Q: The target is a PH domain-containing protein, with this sequence: MERLLSHSITPTDKPEWLLKLQRAINQGYSLRGIENSEKGWRELKDFVDWFIYKLYDRRDIMVRSRITSCLMVEDGQTQLLIKRNGKLIQTYYISK

The starting binder is a nanobody (VHH): QVQLVESGGGMVQPGGSLRLSCAASGFTFDHFADSWVRRAPGKGPEWVSTIVERNAFIDYADSVKGRFTISRDNAKNTLYLQMNSLKPEDTALYYCAKQRMSQPDEYQYWGQGTQVTVSS

Here is the predicted structure of the unmutated complex.
């Protein structure tokens, strides 16, 4: 039973946009499941990148921060990483 | 051929309600964001609301939050905007737009728009 899990590097005060993103991922991918494949991870990354872009486009972020995402594969396990100003703030991964 | 057609606009008094529809046809299955954008006389385009149904994600501009509700009927491939407690400031040409997740910097598809006029 695969589950999409998350781990936050900034545990105390998550910004509201990050909580909003977490809720959207949890709802969208708990209802449909993420396909643990290149395509499945690319689709998740596309949604995350779209979300980040719309935050900047609509000026939902008041802080001038560089927020980015990337996929990392290590020991056959894929993670989606979210970074703020080059520092990791959130990961997503599949647990079995 | 891809097509978006808005309907449901009209004239209404302040405090009234309207429901806009946007029928989509010709789309292949893809991961889209669906949005309402409005253009008031003498102003540029203003984002109103977005739904990403795959992710159960809904968001609104602050100026309409609590008054407007976005939704979709997937069987009819139709996007809705329920507008309640309408104000003269809501007067605008309302467009629906669709955007692929992989191309977040532009709306790829637009309708022709439907006019909403709120006046006493």
């Amino acid at each position: 039973m695969e589950r999409l899990l998350s781990h936050s590097i900034t545990p105390t005060d998550k910004p509201e946009w990050l909580l909003k993103l977490q809720r959207a991922i949890n709802q969208g991918y708990s209802l449909r499941g993420i396909e643990n494949s290149e395509k499945g991870w690319r689709e998740l990354k596309d949604f995350v990148d779209w979300f980040i872009y719309k935050l900047y486009d609509r000026r939902d972020i008041m802080v001038r921060s560089r927020i980015t995402s990337c996929l990392m594969v290590e020991d056959g396990q894929t993670q989606l990483l979210i970074k703020r100003n080059g520092k990791l703030i959130q990961t997503y991964y599949i647990s079995k | 051929q891809v097509q978006l057609v808005e309907s449901g606009g009209g004239m209404v008094q302040p405090g009234g309600s309207l429901r806009l529809s946007c029928a989509a046809s010709g789309f292949t299955f893809d991961h889209f964001a669906d949005s309402w954008v409005r253009r008031a006389p003498g102003k540029g385009p203003e984002w109103v609301s977005t739904i990403v149904e795959r992710n159960a994600f809904i968001d609104y501009a602050d100026s309409v939050k609590g008054r407007f509700t976005i939704s979709r009927d997937n069987a009819k491939n139709t996007l809705y905007l329920q507008m309640n407690s309408l104000k003269p400031e809501d007067t605008a040409l309302y467009y629906c737009a669709k955007q692929r997740m992989s191309q977040p910097d532009e709306y790829q598809y637009w309708g022709q728009g439907t006019q909403v006029t709120v006046s006493s």

A: All structures and binding changes discussed here are computed predictions, not laboratory measurements.

Q: Numbering each chain sequentially, not by an antibody scheme, what does the binder substitution D59T do?

A: D59, in CDR2, forms a salt bridge with target K20, though it also lies near the like-charged target D60. The mutant comes out far behind the starting design in the prediction, and has no reliable pose. The likely cost is the salt bridge, which a neutral threonine cannot make.

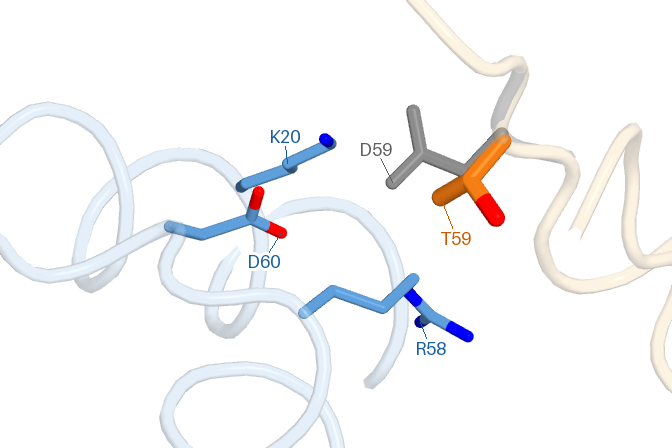
D59T is laid onto the parent's pose, with the old side chain gray, the new one orange and target K20, R58 and D60 blue. In every panel, a dashed line is a polar contact in that particular model; the description keeps to bonds found in a majority of the models.

Q: What about F57R, in the same loop?

A: Binder F57 rests against target K20, A24, W50 and F51. With arginine there, the prediction falls far behind the parent, meaning the best design so far. The binder cannot be placed with confidence, but a positive charge probably suits this largely hydrophobic patch poorly, especially beside a lysine.

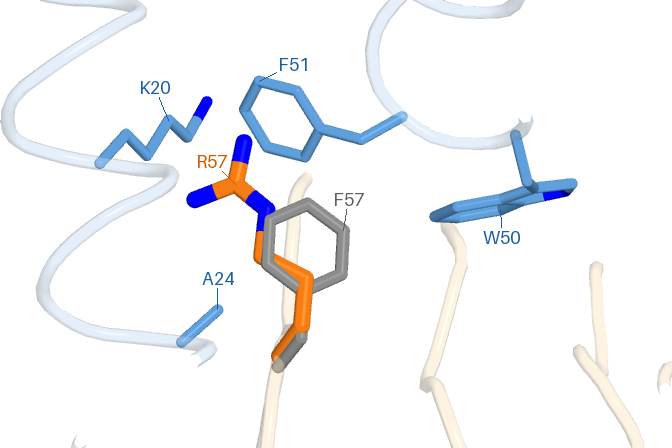
F57R is overlaid on the parent's pose beside target K20, A24, W50 and F51.

Q: And F57M?

A: This removes the same ring from target K20, A24, W50 and F51, substituting a flexible, nonpolar chain. It also comes out far behind, without a dependable pose. Together, these mutants suggest that hydrophobicity alone is insufficient, and that the patch favors a flat aromatic ring.

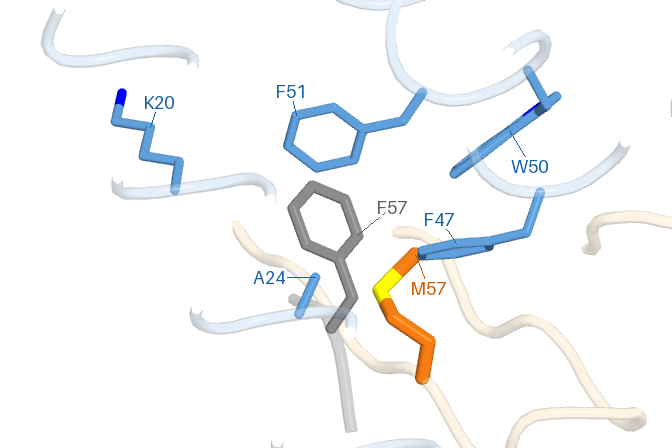
F57M is shown with target K20, A24, F47, W50 and F51.

Q: How does S102W fare in CDR3?

A: Binder S102 only grazes target D46. The prediction puts the mutant behind the parent. Its placement is uncertain, so contacts cannot explain the result, though a bulky ring may be hard to accommodate at this polar edge.

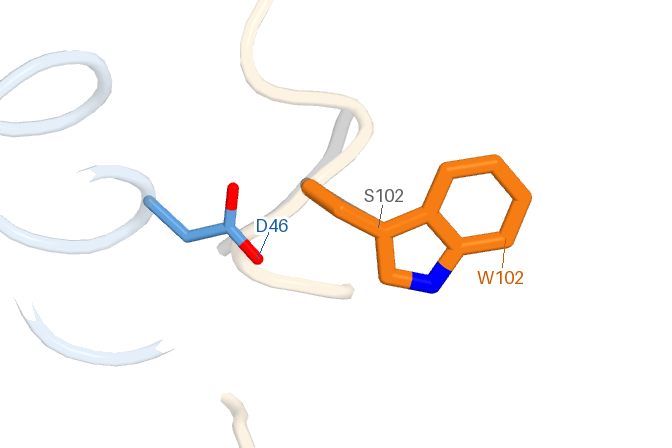
S102W appears beside target D46.

Q: What happens with M101D?

A: M101, also in CDR3, lies against target D46, F47 and W50. Aspartate leaves the design far behind in the prediction, and no trustworthy pose emerges. It plausibly gives up nonpolar contact with the aromatic rings while bringing a negative charge close to target D46.

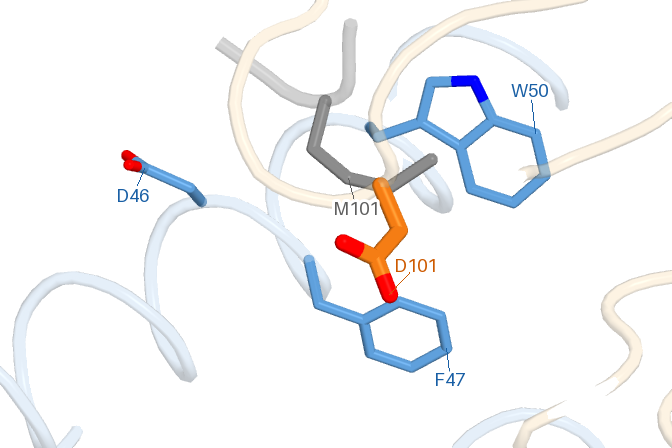
M101D is drawn with target D46, F47 and W50.

Q: What does D59G do?

A: It deletes the binder side chain that pairs with target K20 and sits near target D60. This mutant lands far behind, with its pose unresolved. Glycine may loosen the backbone, but since threonine fares similarly, the simpler inference is that the negative charge matters.

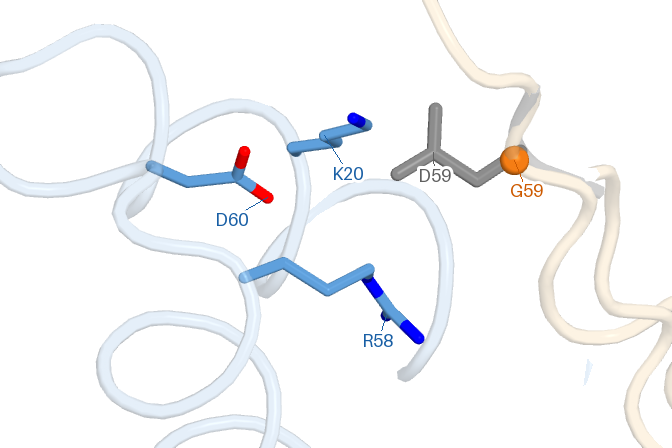
D59G is superimposed on the parent's pose near target K20, R58 and D60.

Q: How about D105E?

A: D105, in CDR3, leans on target Y53. The mutant comes out ahead in the prediction and becomes the parent. E105 still touches Y53, and elsewhere binder R54 gains a backbone hydrogen bond with target R32. The longer side chain may let the binder settle differently, but its own contacts offer no clear explanation.

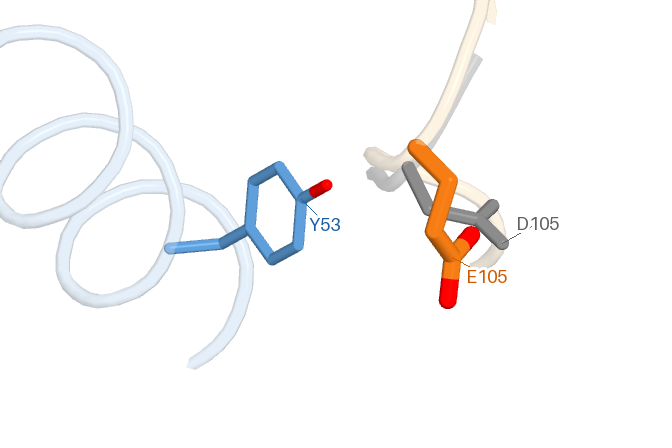
D105E is shown next to target Y53.

Q: With E105 carried forward, what does V52L do?

A: V52, in CDR2, sits against target F47 and W50. Leucine comes out far behind the parent. It touches the same rings, and binder F57 gains contact with target Q27, but binder N55 loses target F47 and binder Q99 loses its hydrogen bond to target K54. The extra bulk probably shifts its neighbors in a closely fitted region.

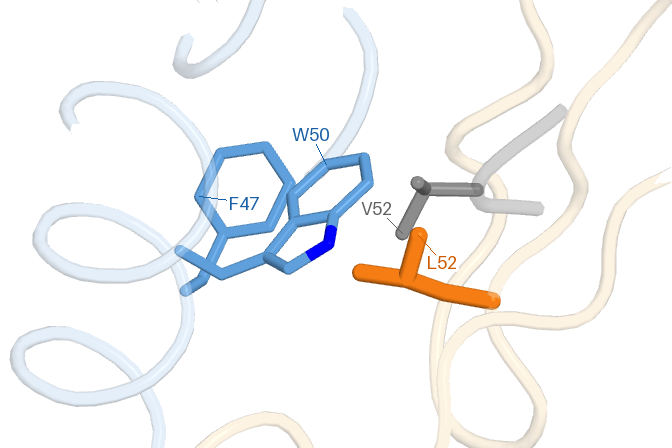
V52L appears with target F47 and W50.

Q: And N55F?

A: N55, in CDR2, touches target F47. The prediction places this mutant ahead, so F55 joins E105 in the parent. The ring keeps F47 and reaches target G28 and L44. Binder T50 gains a hydrogen bond to target R58, while binder R54 trades its backbone bond with target R32 for bonds to the backbone of target G28 and G33. Phenylalanine likely fills a nonpolar space between helices that asparagine leaves partly empty.

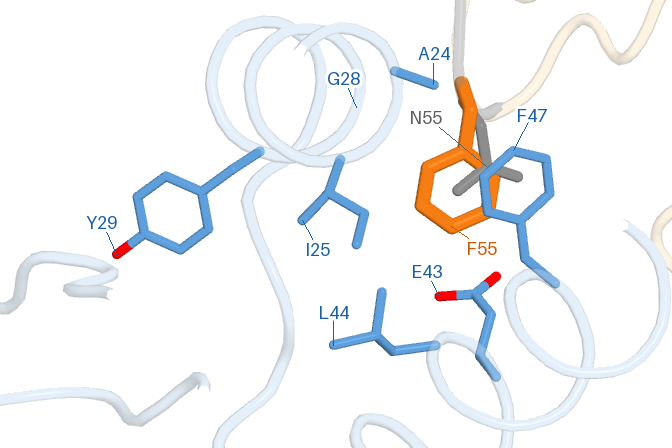
N55F is shown among target residues including G28, L44 and F47.

Q: What does H31N do in CDR1?

A: Binder H31 lies against target E43 and hydrogen bonds to it. The mutant comes out about level with the parent and is not kept. N31 only brushes target E43 and D46, which suggests that the histidine's bond contributes little overall.

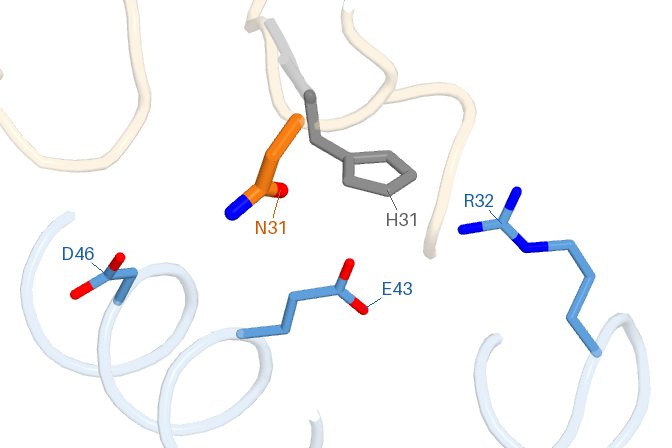
H31N is drawn with target R32, E43 and D46.

Q: How does F55R compare?

A: Binder F55 contacts target G28, L44 and F47. Arginine drops the design behind in the prediction. It still reaches L44 and F47 but loses G28. Binder R54 also loses its bonds to the backbone of target G28 and G33, and binder P104 its backbone bond to target K54. A charged, flexible chain seems to fill this space less well than a ring.

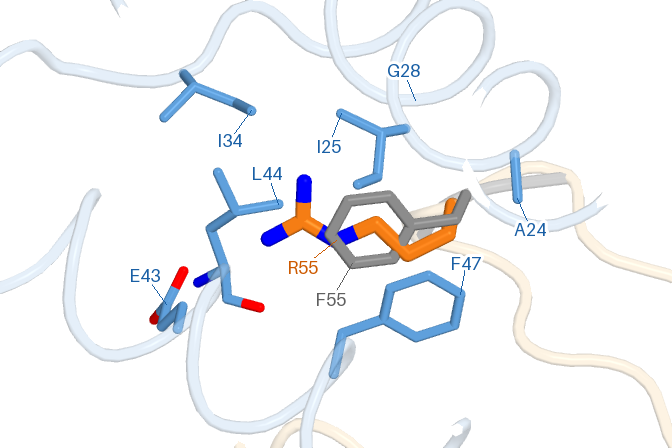
F55R appears with nearby target residues, including G28, L44 and F47.

Q: What about A56G?

A: A56, in CDR2, touches target Q27 and makes a backbone hydrogen bond to it. The prediction is essentially unchanged, and the parent keeps alanine. Glycine gives up the packing but retains the bond, so the methyl group appears dispensable.

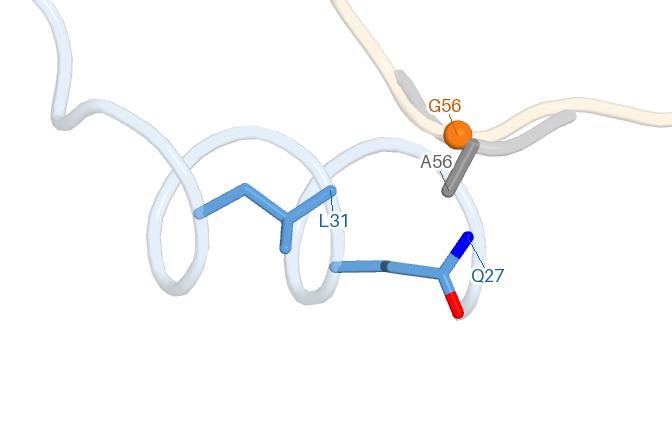
A56G is shown beside target Q27 and L31.

Q: What comes of E53D?

A: E53, in CDR2, makes only glancing contact with target L31 and R32. This mutant comes out ahead, and D53 is carried forward with F55 and E105. It forms a salt bridge and a backbone hydrogen bond with target R32. Binder R54 and F55 both gain contact with target I34, although R54 loses its packing against R32 and its bonds to the backbone of target G28 and G33. The shorter side chain probably positions the same charge better for pairing.

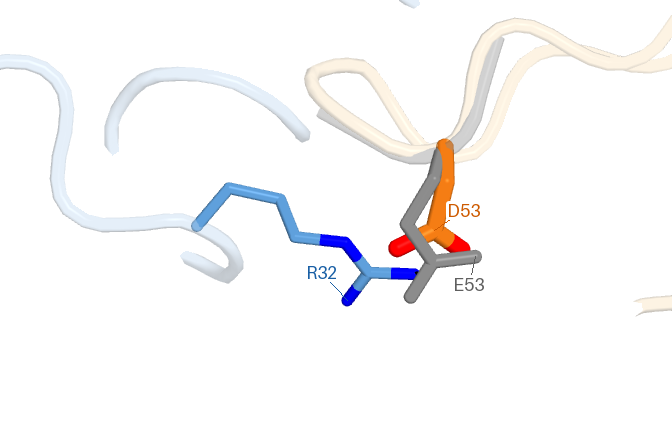
E53D is drawn next to target R32.

Q: And A33F?

A: A33, in CDR1, rests on target W50. The prediction has phenylalanine far behind the parent. It still touches W50, but binder T50 loses its bond to target R58. Binder R54 loses target I34 and the R32 backbone, bonding to the G33 backbone instead, and binder F55 picks up target E43. The large ring probably crowds W50 and displaces the surrounding interface.

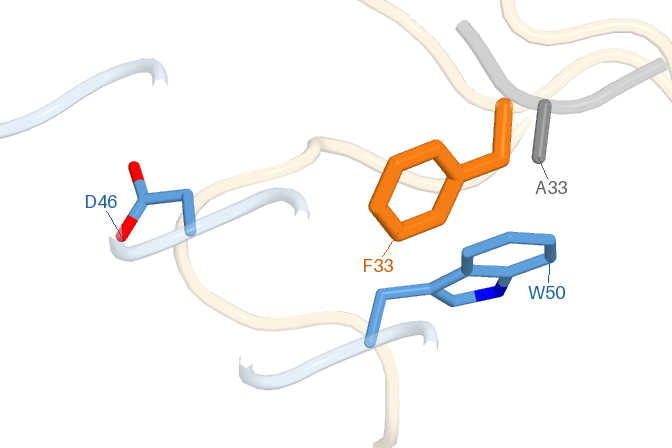
A33F appears with target D46 and W50.

Q: What does R54Y do?

A: Binder R54, in CDR2, forms a salt bridge with target E43, touches target I34 and bonds to the backbone of target R32. The mutant finishes far behind in the prediction. Tyrosine touches E43, makes a backbone bond with R32 and bonds to the backbone of target E43 and F47. Binder F55 and A56 gain target I25 and L31, respectively, but both lose their backbone bonds to target Q27. The salt bridges from binder positions 53 and 54 also disappear, which likely outweighs the new contacts.

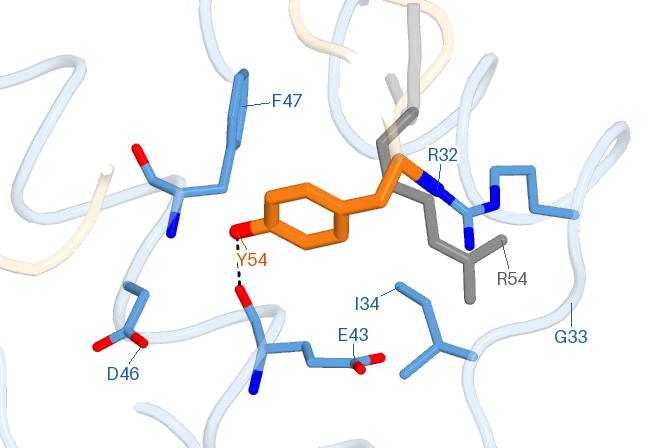
R54Y is shown with target residues including R32, I34, E43 and F47.

Q: How does E105D fare on this parent?

A: Binder E105 lies against target Y53, and the substitution restores the starting residue. The two designs come out roughly even, so E105 stays. Aspartate touches Y53 too. The earlier advantage of glutamate may depend on the surrounding sequence, but the contacts do not show why.

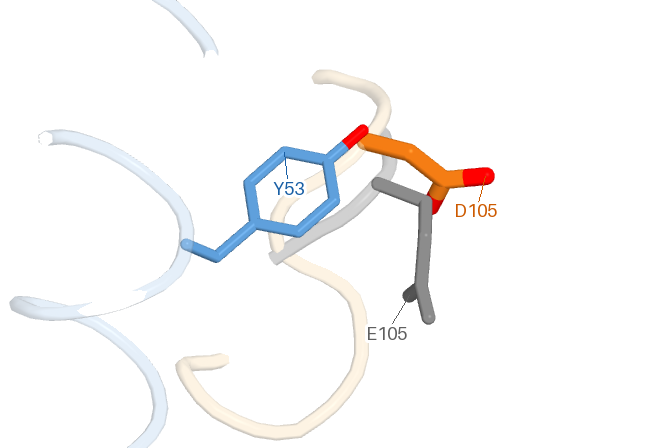
E105D is drawn beside target Y53.

Q: What about R54K?

A: This keeps the positive charge of the binder arginine that engages target R32, I34 and E43. Lysine comes out behind in the prediction. It preserves the E43 salt bridge but loses the other contacts, and the hydrogen bonds from binder T50 to target R58 and binder F55 to target Q27 go too. Since tyrosine costs more, charge seems to supply part of arginine's value, with its broad, hydrogen-bonding tip plausibly supplying the rest.

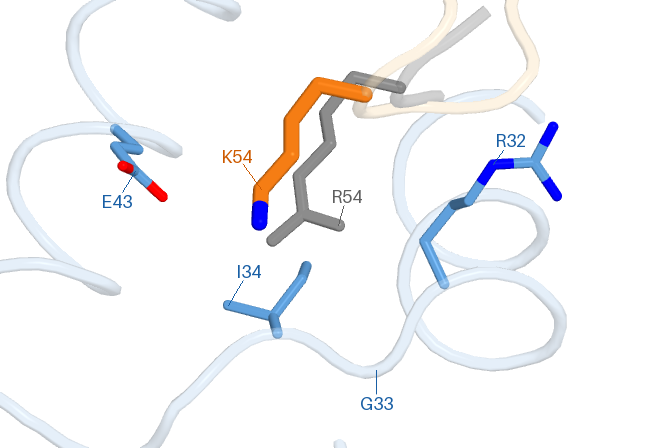
R54K appears with target R32, G33, I34 and E43.

Q: And M101P?

A: Binder M101 contacts target D46, F47 and W50. The prediction puts proline about level with the parent, which stays as it is. P101 keeps D46 and W50 but loses F47. Elsewhere, binder R54 exchanges target R32 and I34 for the G33 backbone, binder T50 loses its bond to target R58, and binder F55 and A56 gain target E43 and L31, respectively. Given the aspartate result, nonpolar contact with W50 may matter more here than methionine's exact shape.

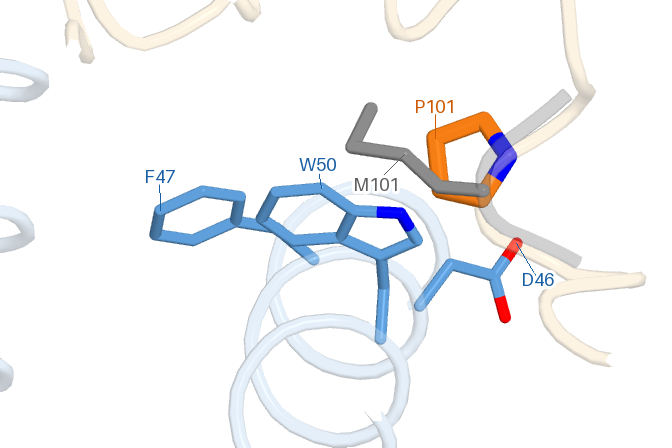
M101P is shown with target D46, F47 and W50.

Q: Which design is best overall?

A: E53D+N55F+D105E comes out far ahead of the starting design in the prediction, with a confidently modelled interface. Its sequence is: QVQLVESGGGMVQPGGSLRLSCAASGFTFDHFADSWVRRAPGKGPEWVSTIVDRFAFIDYADSVKGRFTISRDNAKNTLYLQMNSLKPEDTALYYCAKQRMSQPEEYQYWGQGTQVTVSS

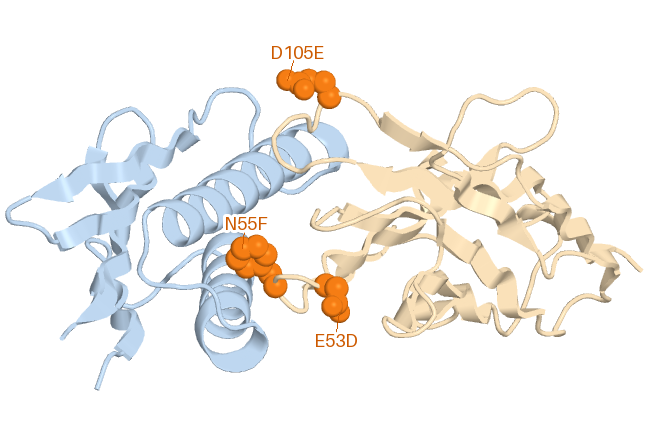
The whole complex shows the target in pale blue and the binder in pale orange, with the E53D+N55F+D105E side chains as orange spheres.

Q: What does this target want from a binder?

A: The predictions favor closely fitted nonpolar cover over the target's helical surface around F47 and W50, much of it from CDR2. On the binder, that means phenylalanine at 55 and 57, small side chains such as A33 and V52, and methionine or proline at 101. They also favor complementary charges around that patch, pairing binder D53 with target R32, binder R54 with target E43, and binder D59 with target K20. Binder Q99 and P104 add modelled hydrogen bonds to target K54, though no mutant tests them directly.

Binder positions 31, 56 and 105 tolerate the modest changes tried. The predictions disfavor extra bulk at 33, 52 or 102, arginine at 55 or 57, methionine at 57, aspartate at 101, and giving up the arginine at 54 or the negative charge at 59.